# Shaping a nanobody against L-rhamnose mutarotase

Let's begin with our starting design, a nanobody of 117 residues that has no settled way of sitting on its target, L-rhamnose mutarotase from Bacteroidota. Every structure and outcome you'll hear about is computed, and none has been confirmed by experiment.

Here is the target: MNYRAFRMKLKPGCIVEYKKRHDAIWAELENQFKAQGIYKYVILIDEETHTLFAYQETEPTTAIYPQDMGLMQKWWDYMADLMEVHPNNKPIVVPLKEMYCMKQIF

And here is the starting nanobody: QVQLVESGGGLVQPGGSLRLSCAASRSLLRFLFTGWYRQAPGKERESVASHSIDGRLFYADSVKGRFTISRDNAKNTVYLQMNSLKPEDTAVYYCTTERDFWIDESWGQGTQVTVSS

Predicted structure:
């Protein structure tokens, strides 16, 4: 089981709108995440610093090209007014390092 | 793993031109994005230009109209044509690739560009 975590930065005053847009996330975008092998995806916020923390559990992949680059670009364009982004509107992402992982018992 | 090797940096006068090259050890068609970042002394790295797998081009506002990103898929090489260079373009330029929408990046070692009289 693979996982990854990363952080992003939200602009001041954008917390409510960020959550609103994700609560109405496009069904086709979620379907693309599932097709990419993502079966758990949680985004959390530290409201004091406006730092978003994302956690994903994924199937092992070697190098899978996402099926619809245009769809993801539309989502980035839609969300870009709320967060710190690169010139192509992809959110600026900083990977997080694992410091502890308790083994699951099943 | 992809290895990225930049070349073409150097010293150039203001108003001059320079072409950076980045040779990739794997097909560029494996990456969602191939692009260039730069870092000036005492500053954060910033994205300069990127080329998406579906052919879209993106540029920082500070370089629009002066810089052009392109690629040669047969040579697995991405280029940055830098025209009308200014002293503020002085930085180490890094070639990058990104395999997915989030965090699977690779970086080259960088090439120095210095714009001065």
């Amino acid at each position: 089981m693979n996982y990854r975590a990363f952080r992003m930065k939200l602009k001041p005053g954008c917390i409510v709108e960020y959550k609103k847009r994700h609560d109405a996330i496009w069904a086709e975008l979620e379907n693309q995440f599932k097709a990419q092998g993502i079966y758990k995806y949680v985004i959390l916020i530290d409201e004091e610093t406006h730092t978003l923390f994302a956690y994903q559990e994924t199937e092992p992949t070697t190098a899978i090209y996402p099926q619809d680059m245009g769809l993801m670009q539309k989502w980035w364009d839609y969300m870009a007014d709320l967060m710190e982004v690169h010139p192509n509107n992809k959110p600026i992402v900083v990977p997080l390092k694992e410091m502890y992982c308790m083994k699951q018992i099943f | 793993q992809v290895q990225l090797v930049e070349s073409g940096g150097g010293l150039v006068q203001p108003g001059g031109s320079l072409r950076l090259s980045c040779a990739a050890s794997r097909s560029l068609l494996r990456f969602l994005f191939t692009g260039w970042y730069r870092q000036a002394p005492g500053k954060e790295r910033e994205s300069v230009a990127s080329h998406s797998i579906d052919g879209r081009l993106f540029y920082a506002d500070s370089v629009k109209g002066r810089f052009t990103i392109s690629r040669d898929n047969a040579k697995n090489t991405v280029y940055l044509q830098m025209n009308s260079l200014k002293p503020e373009d002085t930085a180490v330029y890094y070639c990058t690739t990104e395999r997915d929408f989030w965090i699977d990046e690779s970086w080259g070692q960088g090439t120095q560009v210095t714009v001065s009289s």

I number each chain sequentially, without an antibody numbering scheme. Replacements are always in the binder, and each variant is compared with the best design so far, which I call the template.

## 1. F33L and D100N

Here's the takeaway for F33L with D100N: predicted binding improves. We now have a pose to look at. L33, in CDR1, rests against the target's helical W76, while N100, in CDR3, just grazes the target's R4. One replacement trades an aromatic ring for a smaller hydrophobic group, and the other removes a negative charge. They arrive together, so we can't divide the credit, and both enter the template.

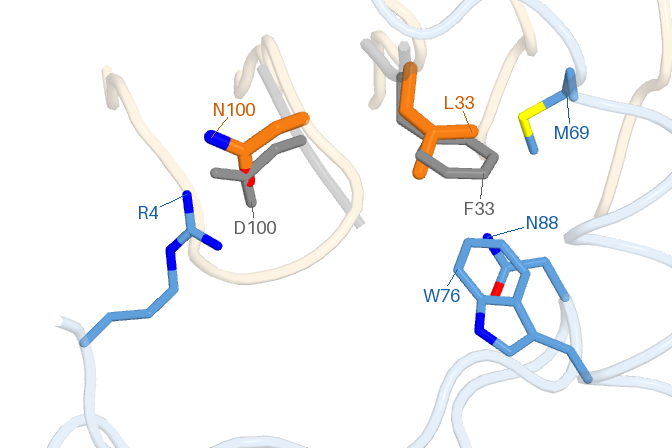
F33L and D100N near the target's R4, M69, W76 and N88, with old side chains in gray, new ones in orange and target residues in blue. Only one of the repeated predictions is pictured each time, with dashes for its possible hydrogen bonds; the text counts only contacts that most of the models share.

## 2. R56T and W102F

The model suggests that R56T with W102F leaves affinity far lower than before, and no reliable pose remains. In the template, R56 in CDR2 lies against the target's Q73. W102 in CDR3 nestles among the target's R4, F6, F33, I38, Y41 and Q56, and hydrogen-bonds to Q36. Phenylalanine is smaller and cannot make that bond, so I suspect position 102, although R56T could contribute. We keep the template.

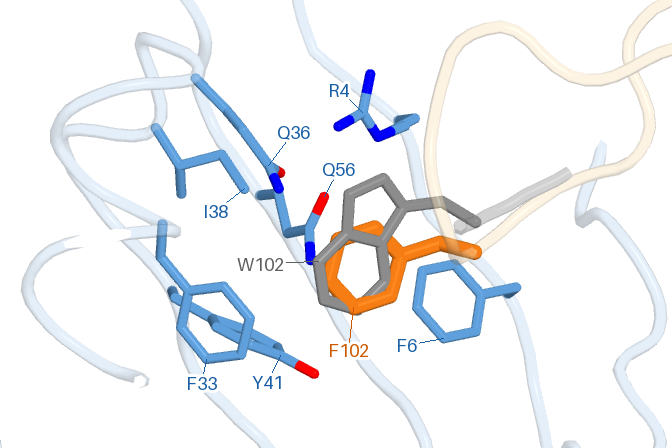
W102F among the target's R4, F6, F33, Q36, I38, Y41 and Q56.

## 3. N100L

For N100L, predicted affinity goes sharply down. The asparagine only brushes the target's R4, yet with leucine the nanobody has no convincing placement. So light a contact doesn't explain the loss. Perhaps a small polar residue helps CDR3 hold its shape. N100 stays.

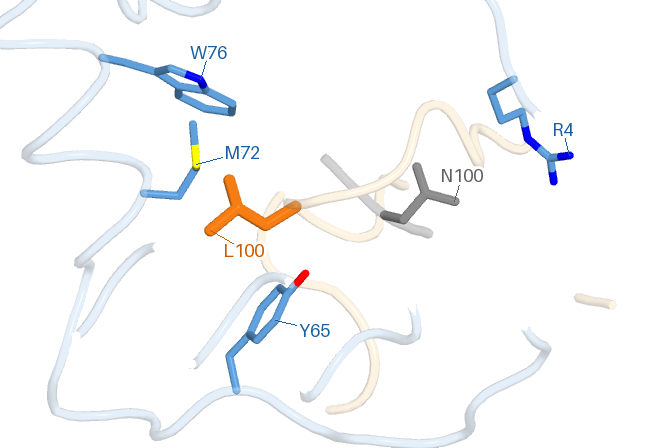
N100L with the target's R4, Y65, M72 and W76.

## 4. S52N

The takeaway for S52N is that predicted binding deteriorates. S52, in CDR2, tucks against M69 on a target helix, and with asparagine the pose becomes uncertain. A larger, strongly polar amide may fit poorly beside that hydrophobic methionine, so we keep the serine.

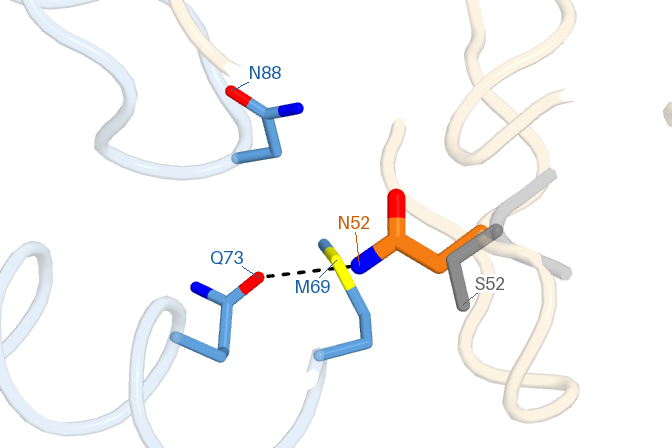
S52N near the target's M69, Q73 and N88.

## 5. L32I

The model suggests that L32I leaves affinity higher than before. At this CDR1 position, leucine scarcely reaches the target's M69, whereas isoleucine settles against both M69 and Q67. The two side chains have the same atoms, but isoleucine branches closer to the backbone, which plausibly puts its bulk where the target can meet it. I32 joins the template.

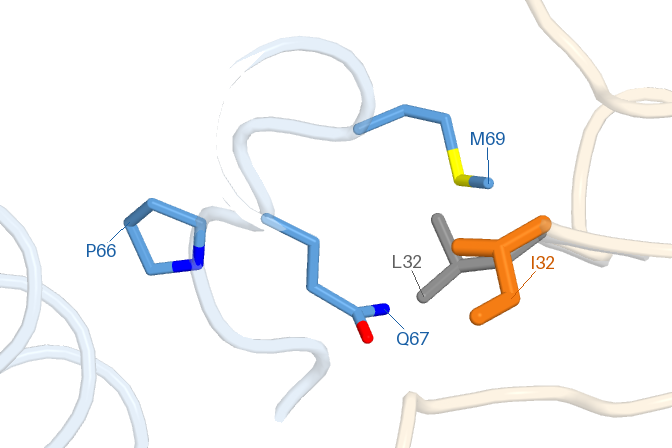
L32I beside the target's P66, Q67 and M69.

## 6. T34V

With T34V, the affinity prediction points down. Neither residue makes a lasting contact with the target from this CDR1 position, so the interface offers no explanation. Valine has a methyl where threonine has a hydroxyl, and that hydroxyl may matter within the nanobody itself. We keep T34.

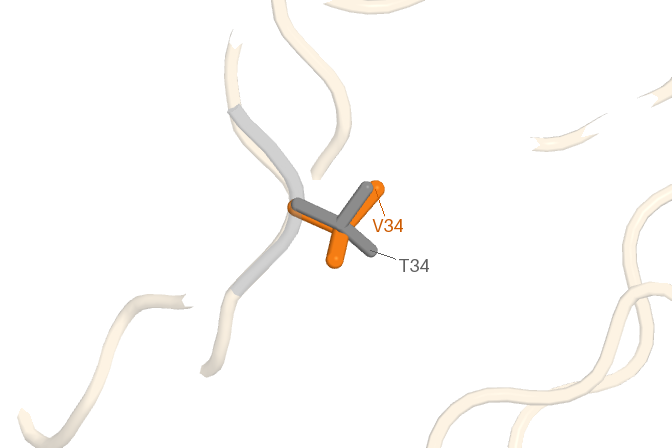
T34V, with no target residue close enough to be drawn.

## 7. L57A

Here's the takeaway for L57A: binding is predicted to improve. Neither leucine nor alanine consistently touches the target from this spot in CDR2, and the neighboring F58 actually loses its contact with the target's P87. The contacts don't account for the gain, though a smaller side chain might let the loop settle more easily. We carry A57 forward.

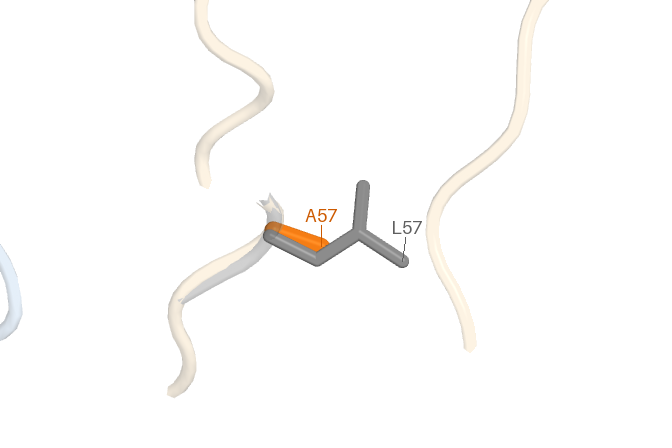
L57A, with no target residue near enough to show.

## 8. R99K and W102L

The model puts affinity far lower for R99K with W102L, and the pose is no longer trustworthy. In the template, R99 in CDR3 hydrogen-bonds to the backbone of the target's T61, and its own backbone bonds to Q67. Lysine preserves the charge but has fewer hydrogen-bond donors. Leucine, meanwhile, replaces the broad ring system of W102. Either could hurt, and we take neither.

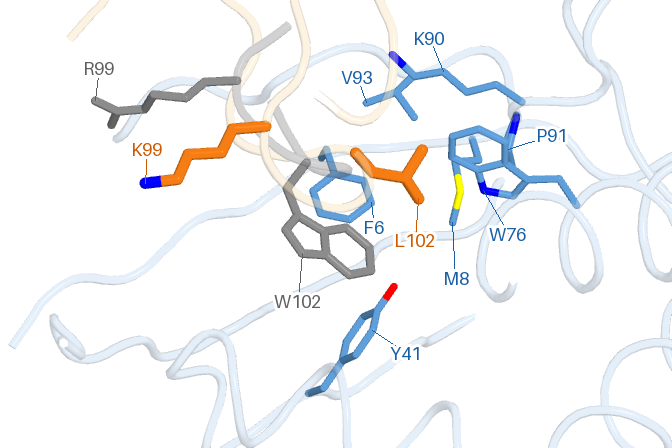
R99K and W102L with the target's F6, M8, Y41, W76, K90, P91 and V93.

## 9. W102L

For W102L alone, predicted affinity again drops steeply. There is no dependable pose even with R99 intact, so this replacement is sufficient to do the damage. Leucine is hydrophobic, but it presumably cannot span a pocket lined by the target's F6, F33, I38 and Y41, and it offers Q36 no side-chain hydrogen bond. The tryptophan stays.

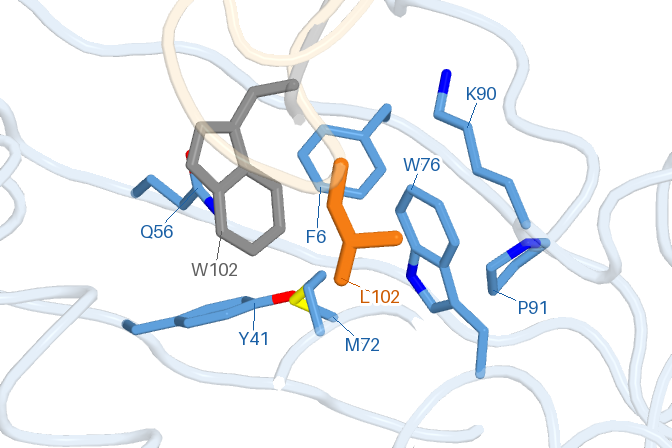
W102L with the target's F6, Y41, Q56, M72, W76, K90 and P91.

## 10. I103G

The takeaway for I103G is that predicted binding deteriorates badly. I103, in CDR3, covers the target's strand residues R4 and F6 and its loop residues V93 and P95. Glycine maintains none of those contacts. The likely cost is that hydrophobic packing, perhaps along with a floppier backbone right next to W102. We keep I103.

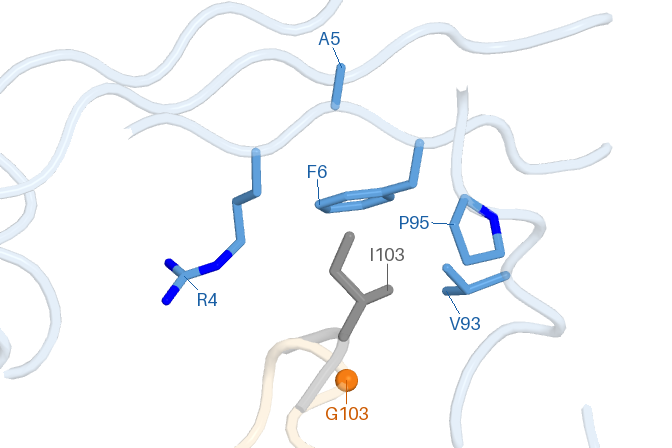
I103G by the target's R4, A5, F6, V93 and P95.

## 11. I53K

The model suggests that I53K leaves affinity about where it was. I53, in CDR2, leans on the target's M69, and lysine finds no regular partner. That contact therefore seems dispensable, possibly because other binder residues also cover M69. With no clear gain, the template keeps isoleucine.

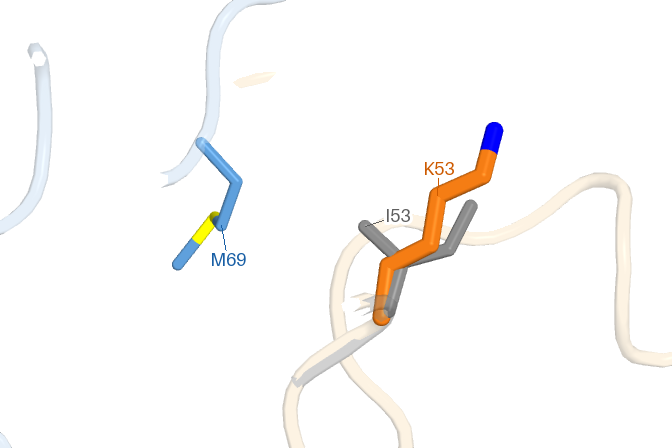
I53K near the target's M69.

## 12. F58G and F101Y

With F58G and F101Y, the affinity prediction falls a long way. In CDR2, F58 lies against the target's Q73 and N88, while glycine only skims P87. In CDR3, F101 contacts the target's Q36, Q67, M69, M72 and W76, and tyrosine retains just the last three.

The whole nanobody shifts, too. Its E98 picks up the target's K90, but I32 and the R99 backbone let go of Q67, and S52 leaves M69. The missing ring, the added hydroxyl or both could be responsible. The template stands.

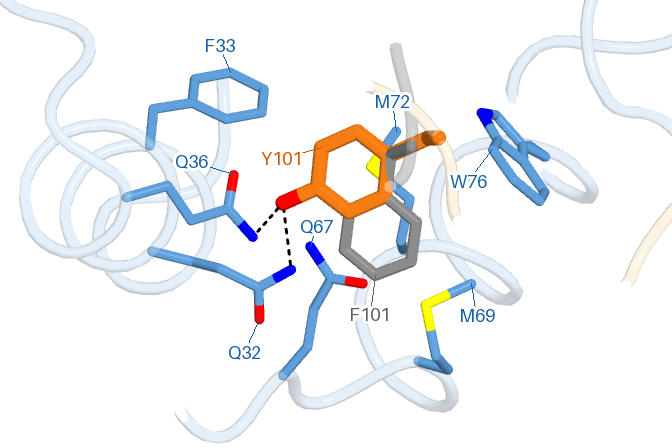
F101Y among the target's Q32, F33, Q36, Q67, M69, M72 and W76.

## 13. S50P and R99S

Here's the takeaway for S50P with R99S: predicted binding improves. S50, in CDR2, makes only a glancing contact with the target's N88. Proline sits against both P87 and N88, and the binder's F58 regains P87. Its rigid, nonpolar ring may suit that target loop.

S99 gives up arginine's bond to the target's T61 but keeps the backbone bond to Q67, so the long charged side chain looks unnecessary here. We can't say which replacement drives the gain, and both go into the template.

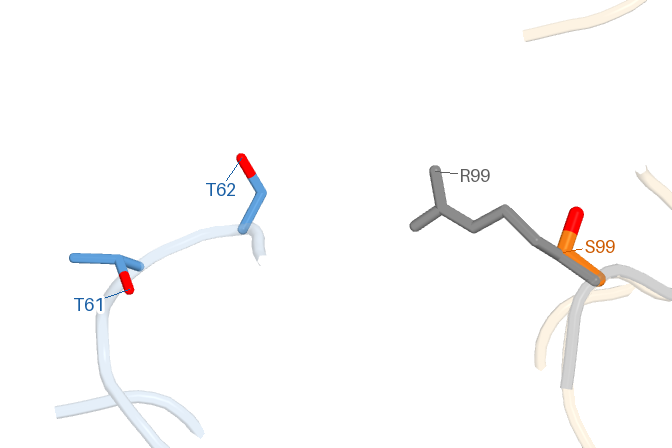
R99S near the target's T61 and T62.

## 14. F101Y and W102S

The model suggests that F101Y with W102S leaves affinity much lower, with no credible pose. Tyrosine adds a polar group to a ring that rests on the target's Q67, M69, M72 and W76. Serine removes nearly all the bulk at position 102. Given W102L, the missing tryptophan is probably enough to explain this, so we learn little about tyrosine itself. Neither is kept.

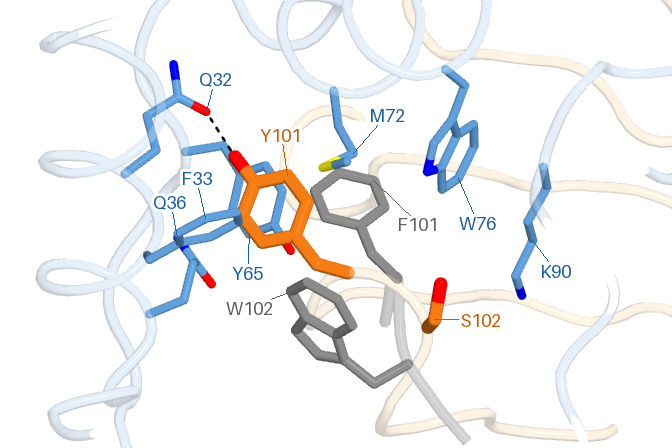
F101Y and W102S with the target's Q32, F33, Q36, Y65, M72, W76 and K90.

## 15. P50I

For P50I, predicted affinity is essentially flat. Isoleucine keeps proline's contact with the target's N88 but misses P87. Elsewhere, the binder's F101 gains a backbone hydrogen bond to the target's K90, while framework residue S47 loses H86. These changes may offset one another, and proline's rigidity doesn't seem essential. P50 stays in the template.

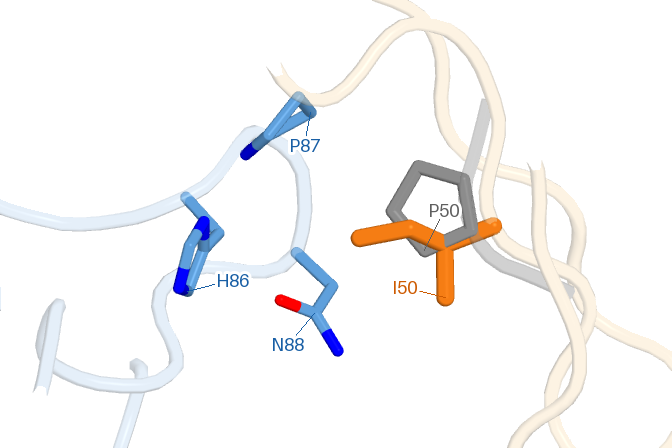
P50I beside the target's H86, P87 and N88.

## 16. F58R and F101R

The takeaway for F58R with F101R is that predicted binding deteriorates severely. F58 had rested on the target's P87 and N88, and F101 on Q67, M69, M72 and W76. With two flexible, charged arginines, no clear pose emerges. Charge seems especially ill suited to the methionines and tryptophan around position 101, but this pair can't establish that. We keep both phenylalanines.

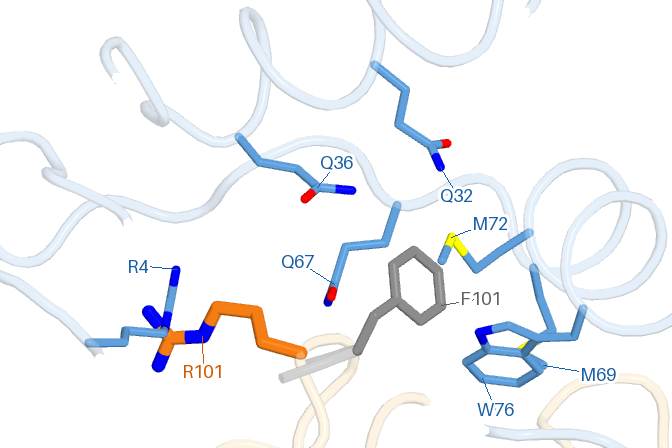
F101R, with the variant laid onto the earlier design's pose, near the target's R4, Q32, Q36, Q67, M69, M72 and W76.

## What this target wants

Our best design is variant 13, which carries L32I, F33L, S50P, L57A, R99S and D100N. It has a confidently modelled interface and is predicted to bind far better than the start.

Here is its sequence: QVQLVESGGGLVQPGGSLRLSCAASRSLLRFILTGWYRQAPGKERESVAPHSIDGRAFYADSVKGRFTISRDNAKNTVYLQMNSLKPEDTAVYYCTTESNFWIDESWGQGTQVTVSS

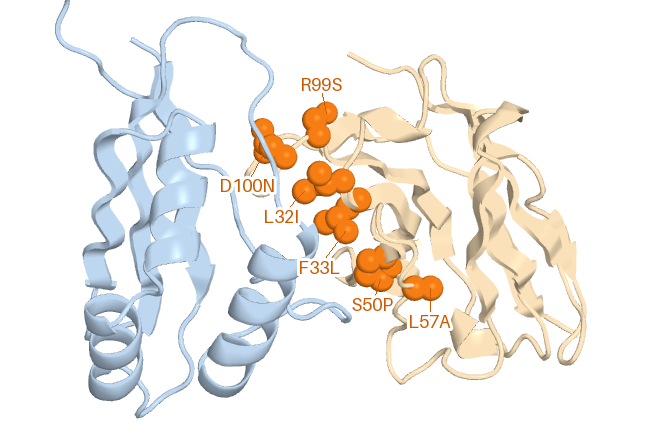
The final complex, with the target in pale blue, the binder in pale orange and side chains that differ from the start as orange spheres.

Above all, the predictions favor three large hydrophobic residues in CDR3. Position 102 wants tryptophan, filling the target's aromatic pocket and hydrogen-bonding to Q36. Position 103 wants bulk, such as isoleucine, against the target's R4, F6 and P95. Phenylalanine is the best-supported choice at 101, over the target's M69, M72 and W76, although it is never replaced alone. Nearby, the binder's E98 forms a salt bridge with the target's K90, and the S99 backbone bonds to Q67.

Around that core, the predictions favor isoleucine at binder position 32, beside the target's Q67, and proline or isoleucine at 50. P50, F58 and the framework's Y37 and S47 together cover the target's loop from H86 to N88. The binder's R56 meets the target's Q73, and I53 meets M69, though lysine does about as well at 53.

As for what to avoid, the predictions argue against shrinking W102 or I103, and against replacing both phenylalanines at 58 and 101. They also prefer serine over asparagine at 52, asparagine over leucine at 100, threonine over valine at 34 and alanine over leucine at 57. Those last three barely meet the target, if at all, so give some thought to the residues behind the interface as well.